The target is a barstar (barnase inhibitor) domain-containing protein from Methylotuvimicrobium, possibly just one domain of it: MMTLTPLSTPREIRNEARRNSLHLVEIDLTGCRDKKSAMQRLSDTLSLPASFGRNWDALLDVLRDLQVDNNEQNLILMVLGADLLRRNTPEDYEILRTILEEWSAEYGPNKVTTYLFDSCG

The starting design is a 93-residue minibinder: MSERVRRLARRLLRLVEEYARNMGDPEKREELARIIREIIEELRRVAEELGDEDLEREVRRFRGRIERLARFKKEDHAENFIEAVKRFLEKRA

This is the structural model for those sequences.
């Protein structure tokens, strides 16, 4: 049985989630080169209301609600295609990385696991 | 909510509002961040004394907010922090 690690690939993550019926949320930022385009993609992917504040702290609040709605069961968040964001707006990429780390830390490693990939995998 | 927690939270609110007004002044925002951290640490100590797990969680989130705000200096993060403290006070009134 495969166990997910920090070095797991997107394919391995999808396979493990399917095998064990884990809640996997995928966010594909392919082609997003700035905060504005990333926020639009996030809003579309997560079906966020027009009232969403479109900033990284507001996204962290959304993620907290997502885990609550999941009854605090195990959740994997996999962000793909972050290469253009990282290269073109590295501060926004770093903020994203920071809020994902903070969110995961709030629940411990077995409740919320996050992955942030440059490639669209 | 204890009167001590309420007083600290109101003071925190005023300080974060002042931080938001002074983000263009590096010396003033650094001093405000120091004071904000001190208030959050005092809230942490009170939460520990009370054994209040919900308060402990809210204080950890306030700490995350000041650290992201001080590091990245985004105005919308300051506004989000202000609203979080207002909501905390309203919920615990």
């Amino acid at each position: 049985m495969m166990t997910l690690t920090p070095l797991s690939t997107p394919r391995e993550i999808r396979n493990e989630a399917r095998r064990n019926s884990l809640h996997l949320v995928e966010i594909d930022l392919t082609g997003c080169r700035d905060k504005k385009s990333a926020m639009q993609r996030l809003s579309d992917t997560l079906s966020l209301p027009a009232s969403f504040g479109r900033n990284w702290d507001a996204l962290l609040d959304v993620l907290r609600d997502l885990q609550v709605d999941n009854n605090e069961q195990n959740l994997i968040l996999m962000v793909l295609g972050a290469d253009l964001l990282r290269r073109n707006t590295p501060e926004d990429y770093e903020i994203l990385r920071t809020i994902l780390e903070e969110w995961s830390a709030e629940y411990g490693p077995n409740k919320v696991t996050t992955y942030l990939f440059d490639s669209c995998g | 909510m204890s009167e001590r927690v309420r007083r600290l939270a109101r003071r925190l609110l005023r300080l974060v509002e002042e931080y938001a007004r002074n983000m263009g002044d590096p010396e003033k925002r650094e001093e405000l961040a120091r004071i904000i951290r001190e208030i959050i640490e005092e809230l942490r100590r009170v939460a520990e004394e009370l054994g209040d797990e919900d308060l402990e969680r809210e204080v950890r989130r306030f700490r995350g907010r000041i650290e992201r705000l001080a590091r990245f200096k985004k105005e919308d993060h300051a506004e989000n922090f202000i609203e979080a403290v207002k909501r905390f006070l309203e919920k615990r009134a």

The site is mostly helical and acidic. Target D57, D61, E91, E94, E102 and E106 lie among the nonpolar A58, L60, I95 and I99, along with basic K35 and R64 and the loop residue N55. The binder faces it with helix 3 (R61, R65, R68, R71, F72), a loop (K74) and helix 4 (D76, H77, N80). All structures and outcomes here are computed predictions, untested by experiment. Each trial mutates the incumbent, the best design so far, and is compared with it.

## Trial 1

With F72->A, K74->D and H77->E, the binder is predicted to bind far more weakly. In the incumbent, F72 rests against target E91, E94 and I95, K74 forms a salt bridge with target E91, and H77 touches target D57. The variant cannot be placed reliably. Losing the ring and putting acids beside acids could both hurt.

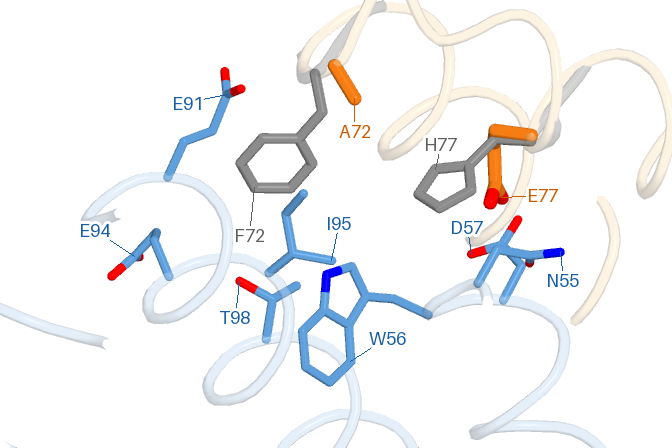
F72->A and H77->E overlaid on the earlier pose near target D57, E91, E94 and I95, with old side chains gray, new ones orange and target residues blue. These views use one predicted model apiece and draw its polar contacts as dashes; a bond that most other predictions lack is treated as absent in the text.

## Trial 2

R61->H and H77->L give a much lower predicted affinity. Binder R61 pairs with target E106 and lies against the like-charged target R64, while H77 meets target D57. Mostly neutral histidine would give up that salt bridge, but there is no trustworthy model of the new complex to confirm this.

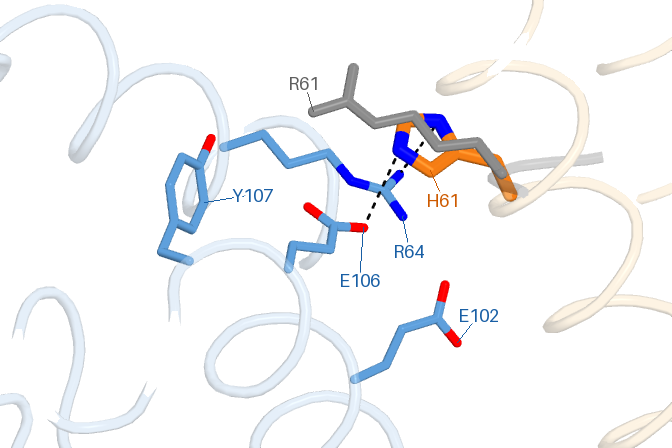
R61->H beside target R64, E102, E106 and Y107.

## Trial 3

N80->Y is predicted to bind more tightly and becomes the incumbent. On helix 4, the asparagine hydrogen-bonds to target N55 and touches D57. Tyrosine instead lies across target D57, A58 and D61 and hydrogen-bonds to D61. Binder R87 also gains a salt bridge to target D61, while R71 loses its packing against target E94 but keeps the charge pair. A ring with a polar tip probably suits this patch because it covers more surface while still offering a carboxylate a partner.

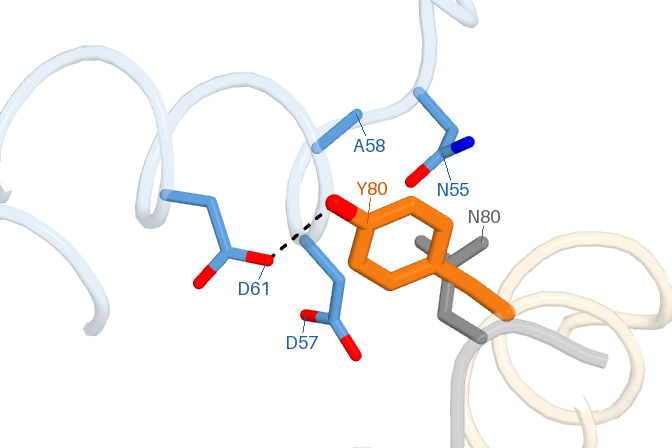
N80->Y with target N55, D57, A58 and D61.

## Trial 4

The combination of R71->K, F72->L and K74->Y is far inferior by the score. K71 touches target I95 where the arginine paired with target E94, and L72 keeps target E91 and I95 but loses E94. Y74 trades the salt bridge with target E91 for contact with target K35 and D92, including a hydrogen bond to D92. The new contacts apparently do not make up for the lost charge pairs and the smaller residue at 72.

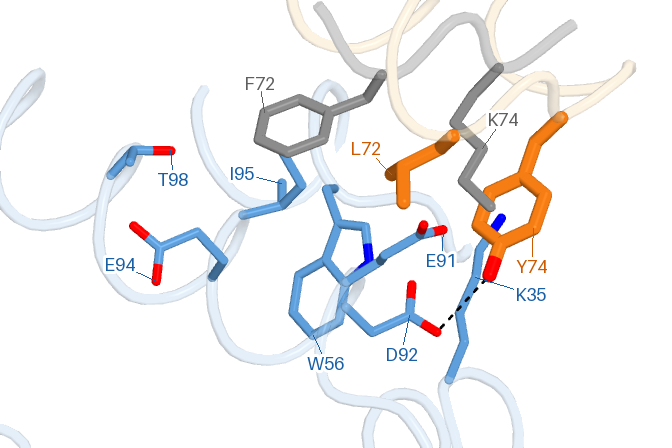
F72->L and K74->Y among target K35, E91, D92, E94 and I95.

## Trial 5

Predicted affinity is much lower with R71->I and Y80->L. Isoleucine cannot reproduce R71's salt bridge to target E94, nor leucine Y80's hydrogen bond to target D61. No dependable binding mode emerges, plausibly because both acids would now face plain hydrocarbon.

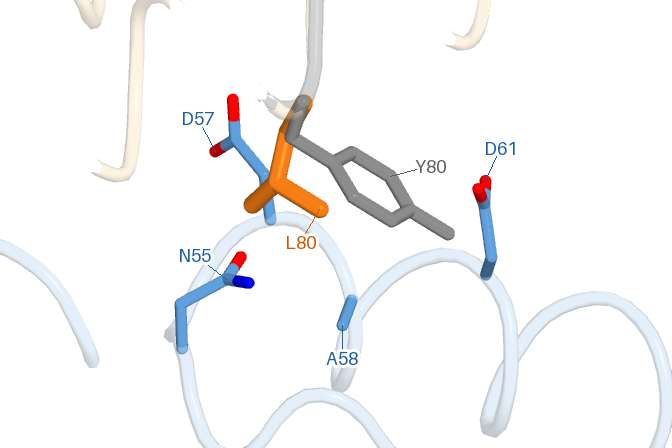
Y80->L overlaid on the earlier pose, with target N55, D57, A58 and D61.

## Trial 6

R61->H and H77->L, now made alongside Y80, are superior by the score and are carried forward. H61 hydrogen-bonds to target R64 and E106, giving up the salt bridge but also the close approach of like charges. L77 keeps the histidine's contact with target D57, though not the one with I95. Elsewhere, binder F72 loses touch with target E91, and R71 nears the like-charged target R97.

The same pair fares badly in trial 2, and the backgrounds differ only at position 80. Tyrosine may anchor helix 4 well enough for these changes to pay off.

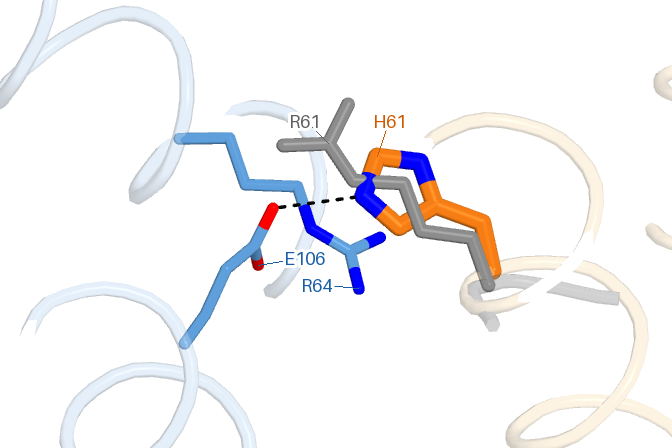
R61->H with target R64 and E106.

## Trial 7

E48->R leaves predicted affinity about the same, so the incumbent stays. This position is on helix 2, and neither side chain keeps up any contact with the target, which likely explains why even a charge reversal matters little.

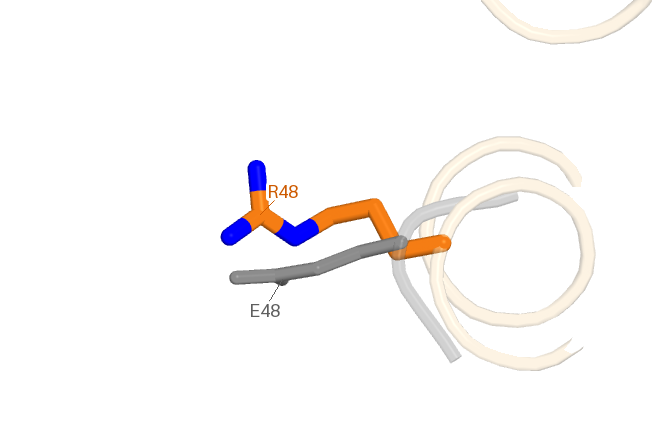
E48->R, with no target residue near enough to draw.

## Trial 8

The Y80->D variant is predicted to bind far more weakly. The incumbent's tyrosine covers target N55, D57, A58 and D61, whereas the variant has no reliable placement. Aspartate removes the ring and hydrogen-bond donor and would bring negative charge beside target D57 and D61, so lost packing and repulsion are both likely causes.

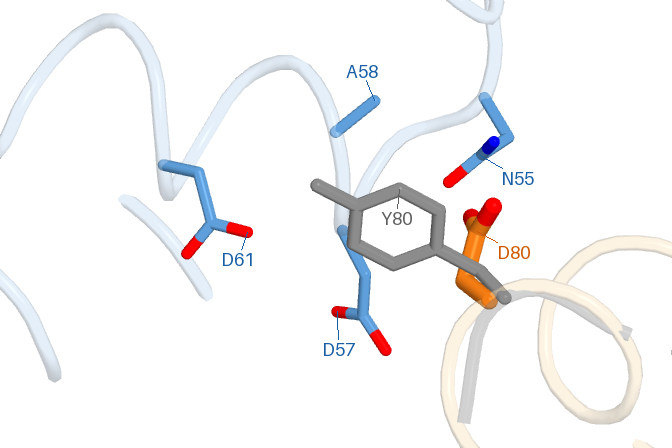
Y80->D superimposed on the earlier pose beside target N55, D57, A58 and D61.

## Trial 9

Together, R68->E and L77->E are far inferior by the score. Binder R68 bridges target D57 and E102 and leans on I99, and L77 also touches target D57. The new complex is too uncertain to read, but both glutamates would be expected to repel this acidic patch.

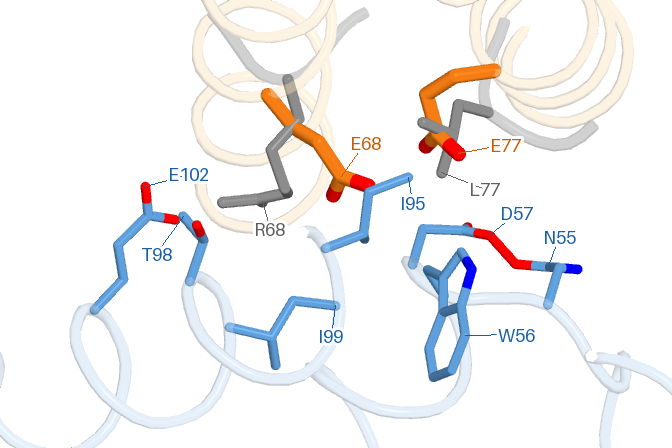
R68->E and L77->E near target D57, I95, I99 and E102.

## Trial 10

Predicted affinity is higher with I35->A and F81->M, and both join the incumbent. Neither binder position, 35 on helix 2 or 81 on helix 4, consistently touches the target before or after, so the contacts do not explain the gain. A change in the binder's own packing is one possibility.

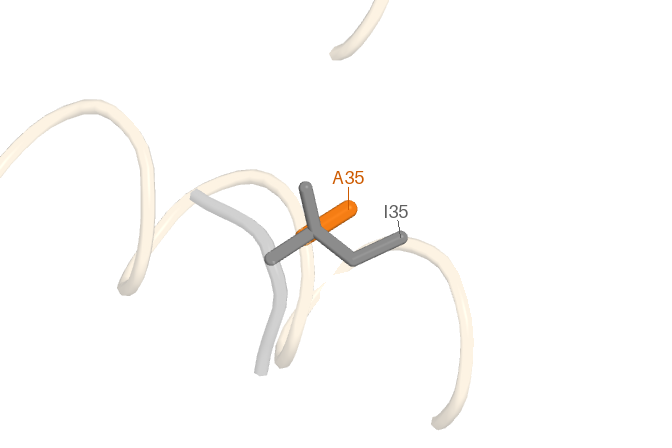
Binder I35->A, with no target residue close enough to show.

## Trial 11

A variant carrying R65->S, R68->K and D76->E is predicted to bind much more weakly. Each original residue makes salt bridges: R65 with target D61, R68 with target D57 and E102, and D76 with target K35. No convincing complex is found. Serine removes a charge, while lysine and glutamate keep theirs but alter reach and geometry, and any of these could contribute.

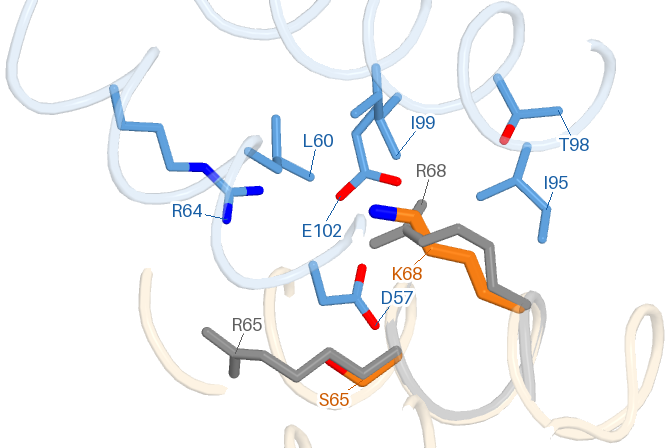
R68->K and R65->S overlaid on the earlier pose near target D57, R64, I99 and E102.

## Trial 12

F72->M with R87->H gives a far lower predicted affinity. Binder F72 sits against target E94 and I95, and R87 pairs with target D61. The variant's contacts are uncertain, but flexible methionine may replace a flat ring poorly, and histidine is shorter than arginine and usually uncharged.

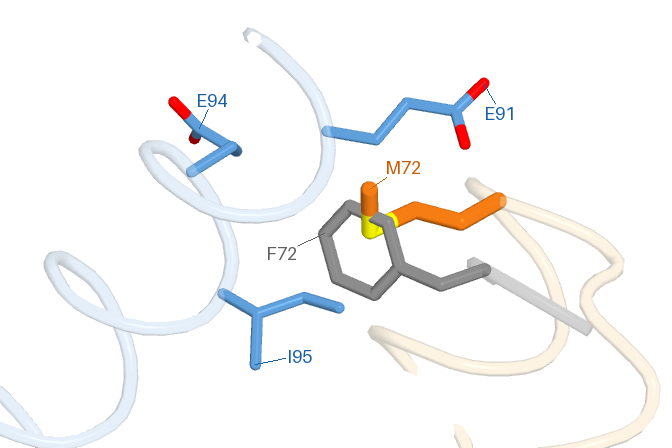
F72->M beside target E91, E94 and I95.

## Trial 13

With E53->K, H61->R and Y80->H, the design is predicted to bind more tightly and takes over as the incumbent. Position 53, on helix 3, has no lasting target contact either way. R61 restores the salt bridge to target E106, along with the like-charge approach to target R64. H80 no longer packs against target D61 but keeps the hydrogen bond to it and still covers target N55, D57 and A58. Binder R71 is also no longer close to target R97. Histidine seems to do tyrosine's main job, though no one mutation can be given the credit.

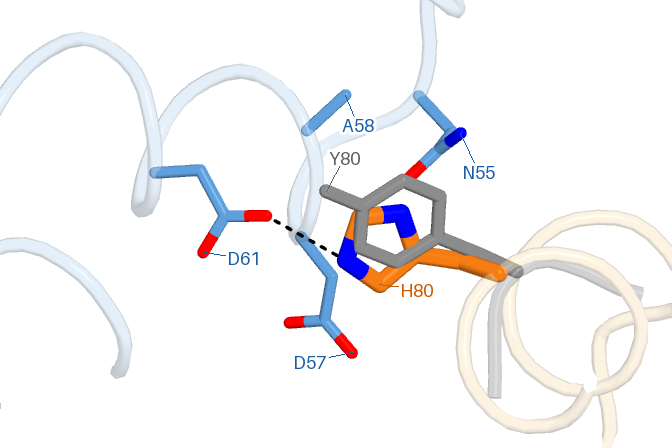
Y80->H with target N55, D57, A58 and D61.

## Trial 14

R71->F alone is far inferior by the score. It removes the arginine that pairs with target E94, and the binder no longer settles into a credible position. This suggests that the charge pair matters, in keeping with the losses when isoleucine, or a lysine that misses E94, appears here alongside other mutations.

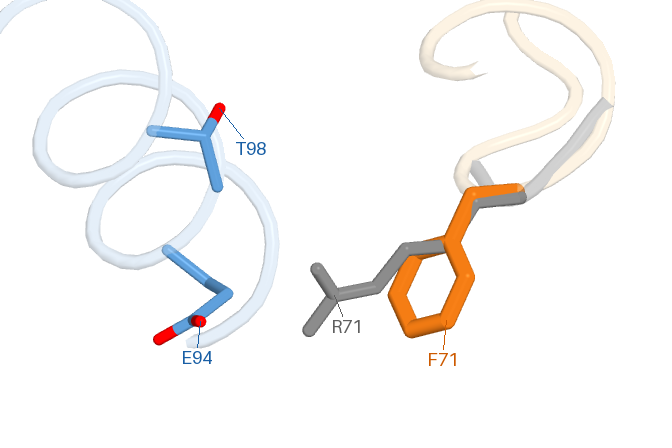
R71->F laid onto the earlier pose by target E94 and T98.

## Trial 15

Predicted affinity is far lower after R61->E and R68->K. The arginines pair with target E106 and with target D57 and E102, respectively, and their replacements cannot be located with confidence. Binder E61 might attract target R64 but would face E106, and lysine may not span separate carboxylates as arginine's broad guanidinium group does.

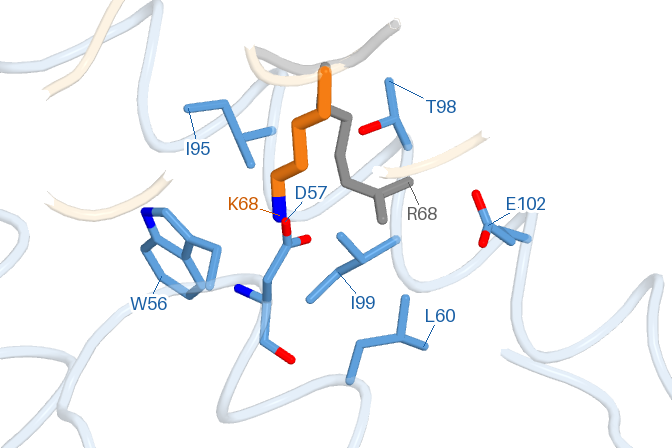
R68->K overlaid on the earlier pose near target D57, I99 and E102.

## Trial 16

R68->F and L77->W yield a binder predicted to bind much more weakly. Phenylalanine might preserve R68's contact with target I99, but cannot form its salt bridges to D57 and E102. Tryptophan may also be too bulky where L77 meets target D57. Without a dependable structure, both ideas remain inferences.

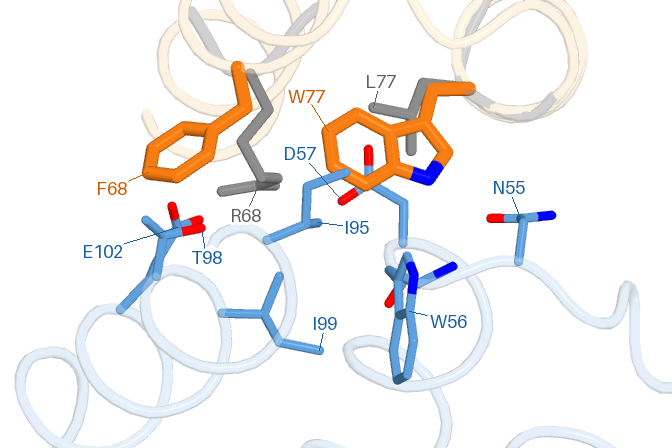
R68->F and L77->W on the earlier pose, with target W56, D57, I95, I99 and E102.

## Trial 17

Pairing R68->F with D76->R is far inferior by the score. Besides removing R68's salt bridges, it reverses the charge of D76, which pairs with target K35 and touches N55. The binding mode is unresolved, but arginine at 76 would probably be repelled by that lysine.

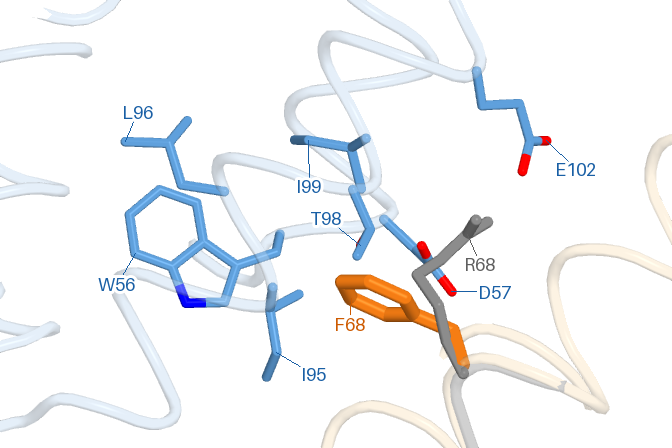
R68->F superimposed on the earlier pose among target D57, I95, T98, I99 and E102.

## Trial 18

K74->R and H80->N make predicted affinity much lower. R74 keeps the salt bridge with target E91 and adds D92, but comes close to the positive target K35. N80 engages only target N55, giving up the histidine's contacts with D57, A58 and D61. Elsewhere, binder R61 loses its bridge to target E106, R65 switches from target D61 to D57, and D76 approaches the like-charged target D92. The wider rearrangement seems to cost more than the new pairs return.

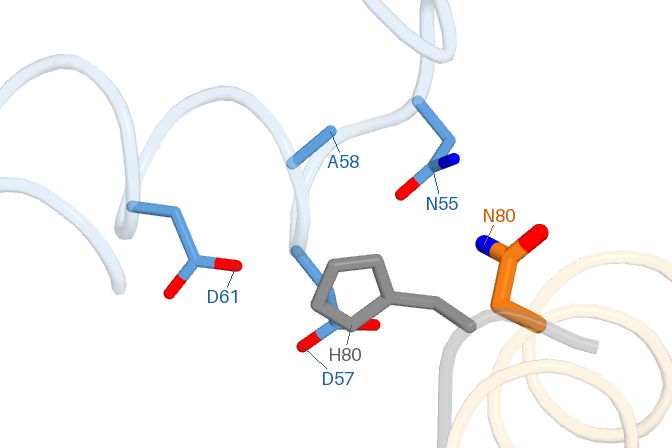
H80->N with target N55, D57, A58 and D61.

## The final design and what the target favors

The best design comes from trial 13. It differs from the start by I35->A, E53->K, H77->L, N80->H and F81->M, and is predicted to bind far more tightly, with a confidently modelled interface.

Final sequence: MSERVRRLARRLLRLVEEYARNMGDPEKREELARAIREIIEELRRVAEELGDKDLEREVRRFRGRIERLARFKKEDLAEHMIEAVKRFLEKRA

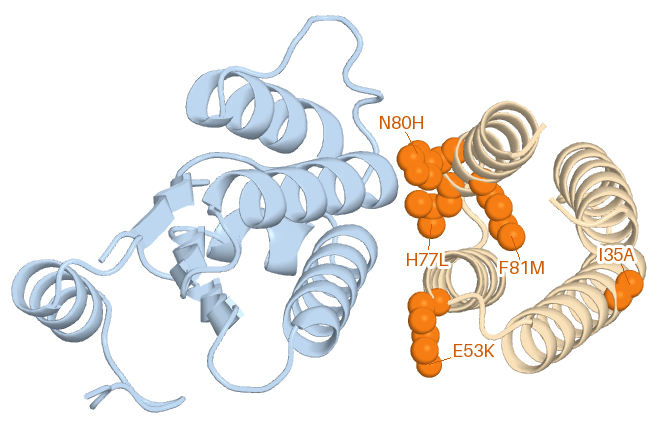
The final complex, with the target pale blue, the binder pale orange and side chains that differ from the start as orange spheres.

The predictions favor positive side chains matched to particular target acids: binder R68 to D57 and E102, R71 to E94, K74 to E91, and R65 and R87 to D61. Of these, only R71 is tested alone. Binder position 61 can reach target E106 with arginine or, in a suitable background, histidine. Local charge appears to matter even on this acidic surface, since the favored design keeps D76 opposite target K35.

At binder position 80, the predictions prefer a ring that can hydrogen-bond, tyrosine or histidine, covering target D57 and A58 while bonding to D61. They also favor keeping F72 against target E94 and I95, and a medium-sized, uncharged residue at 77 beside target D57. The changes to avoid, by these predictions, are placing acids opposite the target's acids, trading salt bridges for hydrophobic bulk, and removing the rings at 72 and 80.